# Mutating a helical minibinder against a Sce7726 family protein

The target is a Sce7726 family protein from Burkholderiaceae: MTESEIRDRIVERLSIQKESQDTVFFREMFISNFARRADLVAVNAKLAAFEIKSARDSLERLPGQLSVYANHFEQVTVVVATKHLLQVMGRLPRRVGLWEATASGDLNEHRSARSRRVIKSNLLTFLPVDELRQLLRRHDQCSTGDRGSLICHANKLDHETIRIYVLEFMRRRTARLESKRKTNPLQVHGQERVTQSMESNLQRFLLQAQTTGSTTATPRRLS

The starting design is a 65-residue, three-helix minibinder: SIQKEVNKNSREAIKVLEKYYDSLTKKEFEKFRKRYLKLKKFASKDNKLFKKFEDVFSKVYKDNF

The two are predicted to dock like this:
Amino acid sequence: MTESEIRDRIVERLSIQKESQDTVFFREMFISNFARRADLVAVNAKLAAFEIKSARDSLERLPGQLSVYANHFEQVTVVVATKHLLQVMGRLPRRVGLWEATASGDLNEHRSARSRRVIKSNLLTFLPVDELRQLLRRHDQCSTGDRGSLICHANKLDHETIRIYVLEFMRRRTARLESKRKTNPLQVHGQERVTQSMESNLQRFLLQAQTTGSTTATPRRLS
Amino acid sequence: SIQKEVNKNSREAIKVLEKYYDSLTKKEFEKFRKRYLKLKKFASKDNKLFKKFEDVFSKVYKDNF
Repeated sequence: MTESEIRDRIVERLSIQKESQDTVFFREMFISNFARRADLVAVNAKLAAFEIKSARDSLERLPGQLSVYANHFEQVTVVVATKHLLQVMGRLPRRVGLWEATASGDLNEHRSARSRRVIKSNLLTFLPVDELRQLLRRHDQCSTGDRGSLICHANKLDHETIRIYVLEFMRRRTARLESKRKTNPLQVHGQERVTQSMESNLQRFLLQAQTTGSTTATPRRLS
Repeated sequence: SIQKEVNKNSREAIKVLEKYYDSLTKKEFEKFRKRYLKLKKFASKDNKLFKKFEDVFSKVYKDNF
């Protein structure tokens, strides 16, 4: 099975099972402040991610991927083609689920993911500023200031309040995206929206910063 | 200075993201993602214009993708 076929089987299985039939899905979701991409996100009573390793995929990046996923998702499952099963068995963190995708198209669950809490600040990264303000207003907290101030204020709320709001938002986001897909918005094709001037300005800056060896400011590190 | 260049590049991005808020292609959005990640390495923690870029960029993503 290809990565795409494995993904479709996971979506199919979760969509027909009684306990997960109301699951909403995100594909290729950006996490970790846009530095990483999750292959498949499933949202029901839990916030779950699936990492898919087809027969053609290397396992080299898997430990790093799982570390990032564990910081953002309550459940993490690795789904591997049969040829990878023995290599990953016993090497995965004990909380990480393990499913096998067979050449015949079957999904065999070898180990269920154990749920863990995602810290409040990481949960809040799923929310845009408008949603952070709404969360705070709903709970009579200060809802003014920039994103950093809003996250600081929201961290005063209890964990379950934040968690439930994030799950509700993710479900609303899926409905919004489906509604937009049905609408044909006017798109301006053939215009250069990212101009050559914008790209030149960025490149010139990066070259200057590269030749100085380091910044004089305190940069945020990206993976 | 470094923060002047971060601000210049952030302002250019904000202008386009706001103008084409609901009509960017996935390919165009990826160019803004790459720009964001590159500028983030150099933005100071108190850079208000870069924070605005981050907020606008994040909202475009969550509303459209």

Binder helices 1 and 2 lie against a target helix carrying M198, L202 and F205, and against the preceding loop at R193 and V194. Helices 2 and 3 meet the target's F30 and F34, and the end of helix 3 reaches its P128, R173, R176 and K180.

Structures and outcomes alike come from computation, with nothing measured at the bench. Each mutant is compared with its parent, the best design so far.

## 1. E28→S and K40→A

This mutant shows a large loss in predicted affinity. In the parent, E28 forms a salt bridge with target R193, while K40 sits near the like charge of target R220. The mutant cannot be placed reliably on the target. Losing the bridge is a plausible cause, but either mutation could contribute.

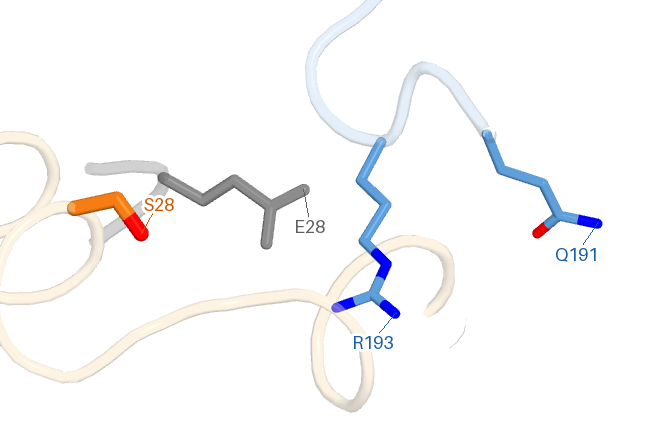
E28→S laid onto the parent's pose, with the old side chain gray, the new one orange, and target Q191 and R193 blue. Dashes in these pictures mark polar contacts in a single prediction; only those that persist from model to model count as bonds in the text.

## 2. E54→D

For E54→D, predicted affinity falls. E54, in helix 3, has no consistent partner, and the shorter aspartate only grazes target R147. The binder shifts, and helix 1 loses contacts with target F205 and L202. Aspartate's lower helix propensity may matter, since the local contacts explain little.

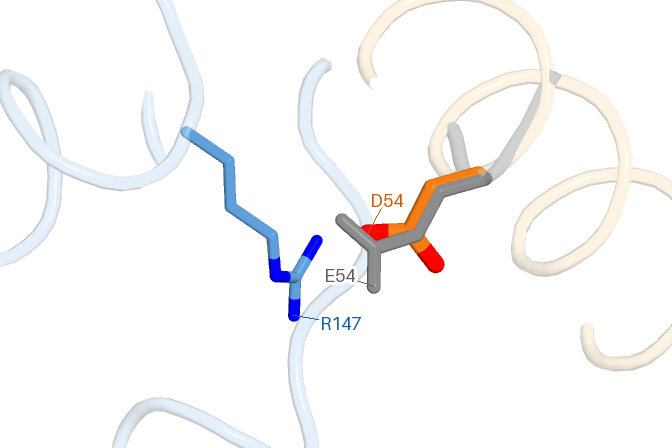
E54→D near target R147, with the parent laid onto the new pose.

## 3. K31→V and K45→M

This pair leaves modelled affinity diminished. K31, in helix 2, rests against target V194 and pairs with target E199; valine does neither, and the binder shifts. Loop position 45 has no regular contact before or after, so suspicion falls on position 31, though it is not isolated.

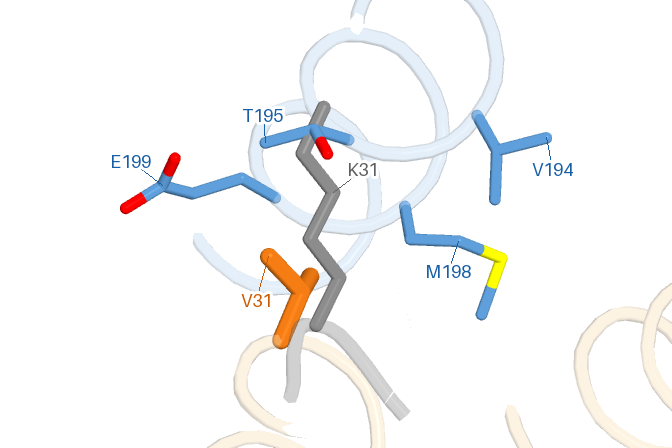
K31→V with target V194, T195, M198 and E199.

## 4. K31→Q

K31→Q gives essentially no change in predicted affinity and is not kept. Glutamine still reaches target V194, and binder R35 takes over the salt bridge to target E199. The charge at position 31 therefore looks dispensable, while side-chain length may count.

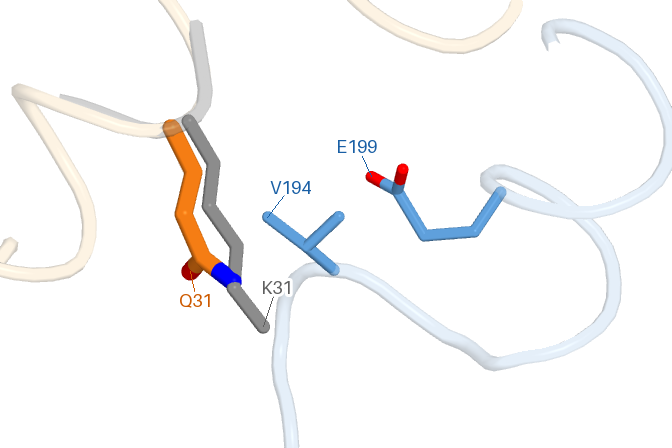
K31→Q with target V194 and E199.

## 5. K26→R and F42→Y

With these mutations, predicted affinity rises, and both carry forward. Binder K26 forms a salt bridge with target E28; arginine instead hydrogen-bonds to that residue's backbone and lies against target F30, despite nearby target R37. Its broad guanidinium group suits both roles. Binder E30 also gains contact with target F30, while Y42 touches target F205 and A209 as phenylalanine does. This pair alone cannot assign the credit.

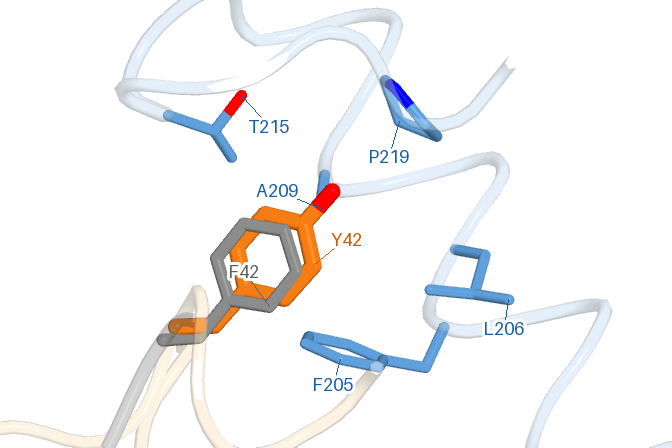
F42→Y with target F205, L206 and A209.

## 6. K8→N and F57→K

Here computed affinity is greatly diminished, and no dependable binding position emerges. K8→N removes a positive charge near target R204, which ought to be harmless. F57→K replaces an aromatic ring against target F34 with a charged chain, making it the likelier cause.

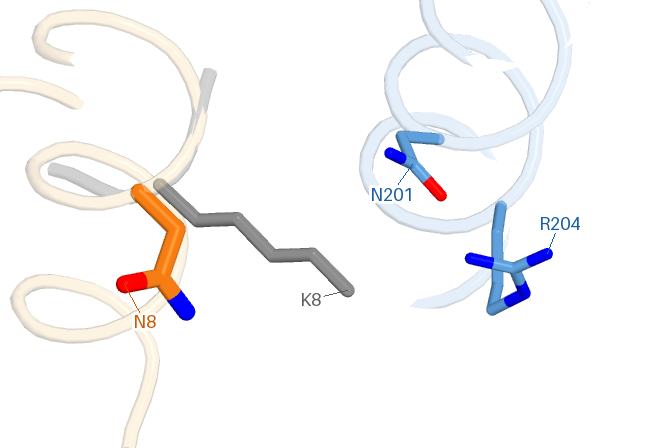
K8→N laid onto the parent's pose, near target N201 and R204.

## 7. K38→V

K38→V brings no real change in predicted affinity, so the parent stays. Lysine touches target L206, and valine adds L202 and F205 on the same hydrophobic face. Elsewhere, binder K62 loses target F126 and pairs with target D130. Broader hydrophobic contact at position 38 apparently brings no net benefit.

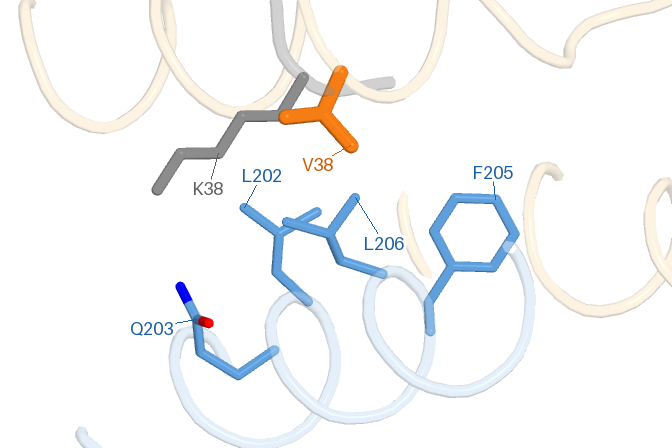
K38→V with target L202, Q203, F205 and L206.

## 8. D63→M

For D63→M, predicted affinity falls sharply. D63 lies against target R176 and hydrogen-bonds to it through its own backbone. Methionine finds no lasting partner, and binder N64 loses its hydrogen bond to target K180. This basic patch probably suits a small acid better than a hydrophobic chain.

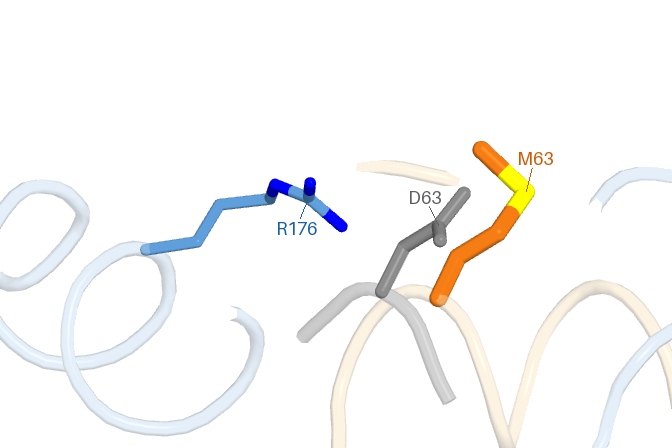
D63→M beside target R176.

## 9. F57→K

With F57→K alone, modelled affinity is greatly diminished. Lysine still reaches target F34, but binder Y36 loses that ring and binder R26 loses target F30. Phenylalanine seems to organize an aromatic cluster that lysine cannot maintain. This mutation could by itself account for mutant 6.

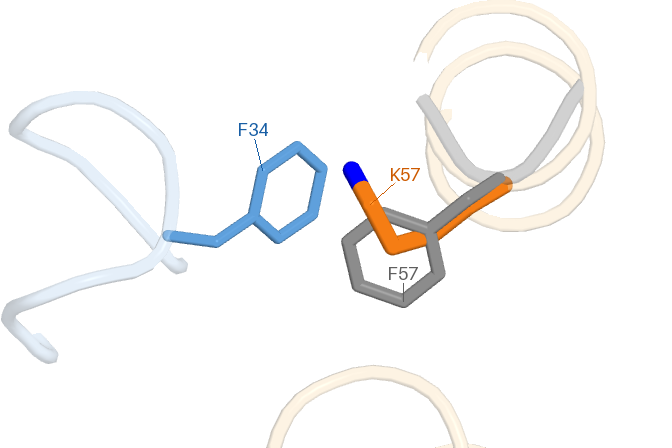
F57→K beside target F34.

## 10. S23→Y and D63→Q

This pair produces a large loss in predicted affinity. In the parent, loop residue S23 only brushes target N184, while D63 engages target R176. The mutant's placement is too uncertain to read new contacts. Removing the acid again fits mutant 8, but a bulky tyrosine in the loop may also hurt.

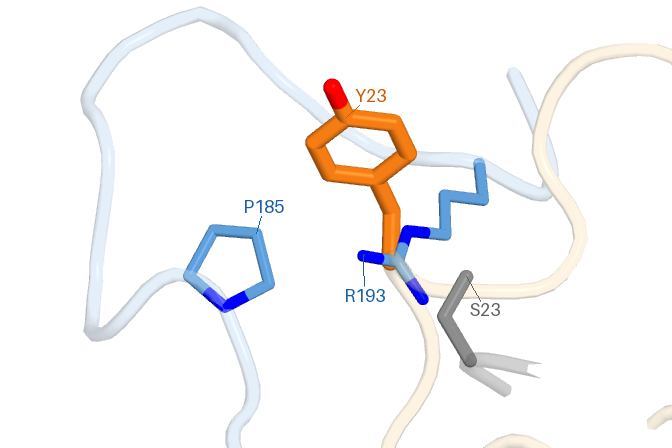
S23→Y laid onto the parent's pose, near target P185 and R193.

## 11. Y42→F

For this reversion, predicted affinity stays level, and the parent keeps Y42. Either ring sits against target F205 and A209, so the hydroxyl seems unimportant. Because this mutant differs from the start only by K26→R, the arginine appears to supply the gain in mutant 5.

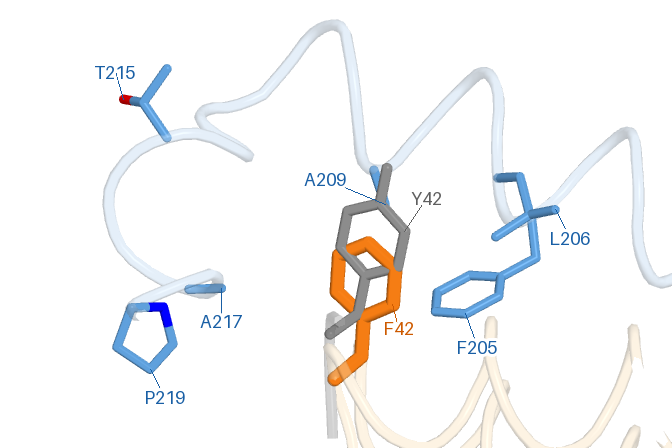
Y42→F with target F205, L206 and A209.

## 12. E28→N and R33→K

Together these leave computed affinity diminished. Binder E28 has no persistent contact in this parent, whereas asparagine hydrogen-bonds to target Q191 and T195. Lysine at 33 keeps arginine's packing against target F30 and F34 but loses its hydrogen bond to the F34 backbone. That loss may outweigh the new bonds, although the two effects are not separated.

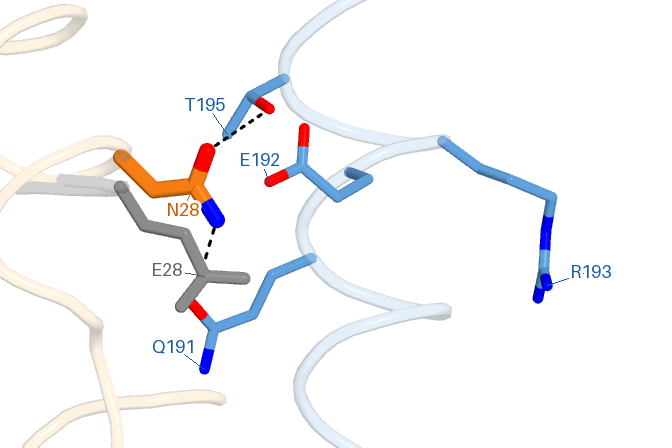
E28→N with target Q191, E192, R193 and T195.

## 13. R35→Y

R35→Y shows no appreciable change in predicted affinity and is not kept. Tyrosine preserves the packing against target M198 and L202 and adds target E199, but gives up arginine's hydrogen bond to the M198 backbone. The exchange looks roughly even.

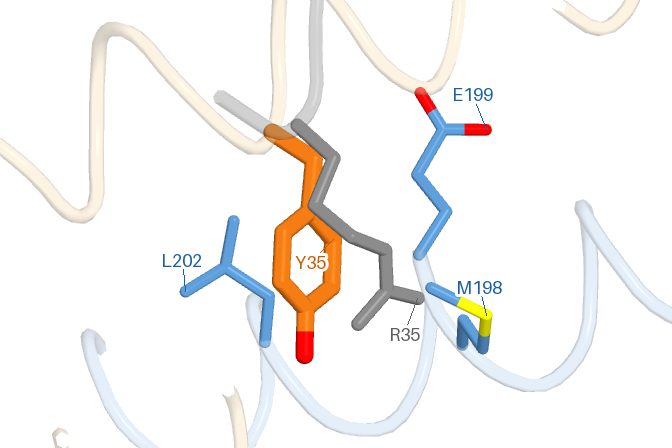
R35→Y with target M198, E199 and L202.

## 14. K38→V and F57→W

For this pair, predicted affinity falls steeply. Valine again extends contact from target L206 to L202 and F205, and tryptophan still touches target F34. Since K38→V alone is neutral, F57→W is the probable cause. The contacts do not show why, but the larger ring may fit the aromatic cluster poorly.

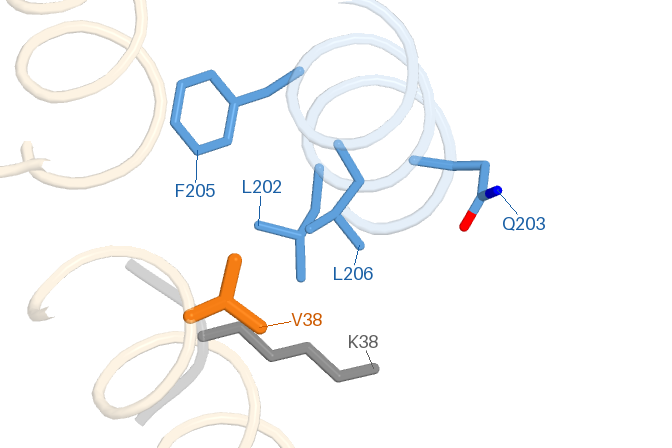
K38→V in the double mutant, with target L202, Q203, F205 and L206.

## 15. A13→V

With A13→V, modelled affinity is retained, and the parent stays. Both side chains only skim target M198 from helix 1. Binder I2 and E5 pick up contacts along the target helix while binder K38 loses target L206, with no evident net effect.

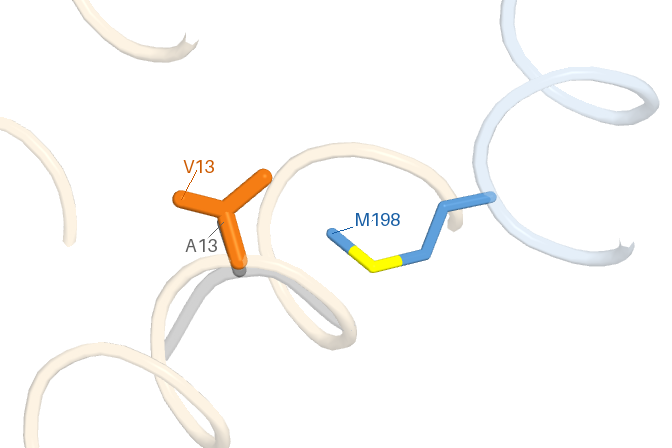
A13→V beside target M198.

## 16. F29→L and F65→M

This mutant shows a large loss in predicted affinity. Leucine, like phenylalanine at 29, contacts target F30. Terminal F65 hardly reaches target R173 and L177, whereas methionine settles against target F26 and M29. Losing an aromatic pairing or redirecting the terminus could be responsible; the contacts do not decide between them.

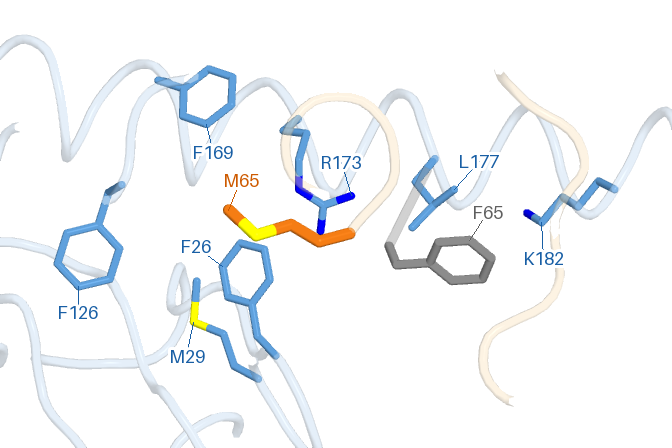
F65→M with target F26, M29, R173 and L177.

## 17. K62→F

For K62→F, predicted affinity rises, and the mutation is kept. Lysine hydrogen-bonds to the backbone of target T125 and F126 and touches P128, but brings its charge close to target R173. Phenylalanine gives up those bonds and fits against target P128, F169 and R173, keeping the binder's backbone hydrogen bond to R173. Better packing and relief of repulsion probably both help.

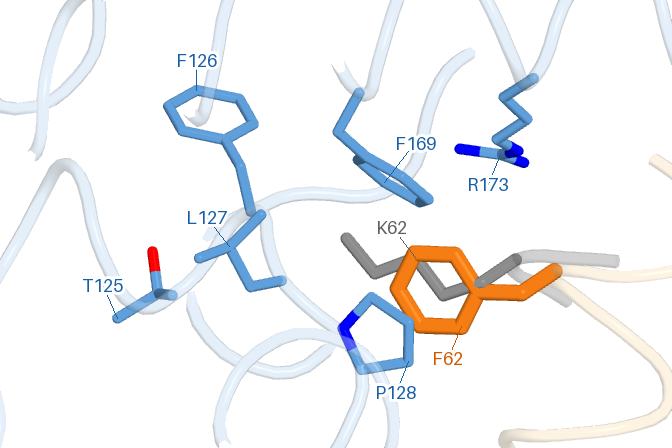
K62→F with target T125, F126, P128, F169 and R173.

## What the target wants

The best design carries K26→R, F42→Y and K62→F, and its predicted affinity is far above the start's: SIQKEVNKNSREAIKVLEKYYDSLTRKEFEKFRKRYLKLKKYASKDNKLFKKFEDVFSKVYFDNF

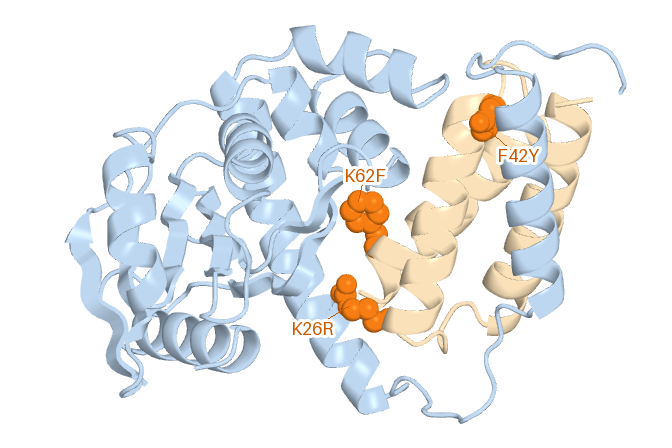
The final complex, with the target pale blue, the binder pale orange, and the side chains of K26→R, F42→Y and K62→F as orange spheres.

Around target F30 and F34, the predictions favor an aromatic cluster of binder F29, Y36, F57 and Y61. Position 57 wants phenylalanine: avoid lysine, and probably tryptophan. Arginine is preferred to lysine at 26, though its contact with target F30 is absent from the best design, where its bond to the target E28 backbone persists. Binder F29, R33 and E28 are sensible to keep, but were changed only in pairs.

At the end of helix 3, the predictions favor phenylalanine over lysine at 62, against target P128, F169 and R173, and aspartate at 63, beside target R176. Avoid trading that acid for methionine.

Along the target helix from M198 to A209, the modelled interface rests on hydrophobic binder residues, including I2, V6, V16, F32, L39 and either phenylalanine or tyrosine at 42. Nearby positions 13, 35 and 38 accept the substitutions tried without predicted gain, and position 31 seems best left long and polar, as lysine or glutamine, within reach of target V194.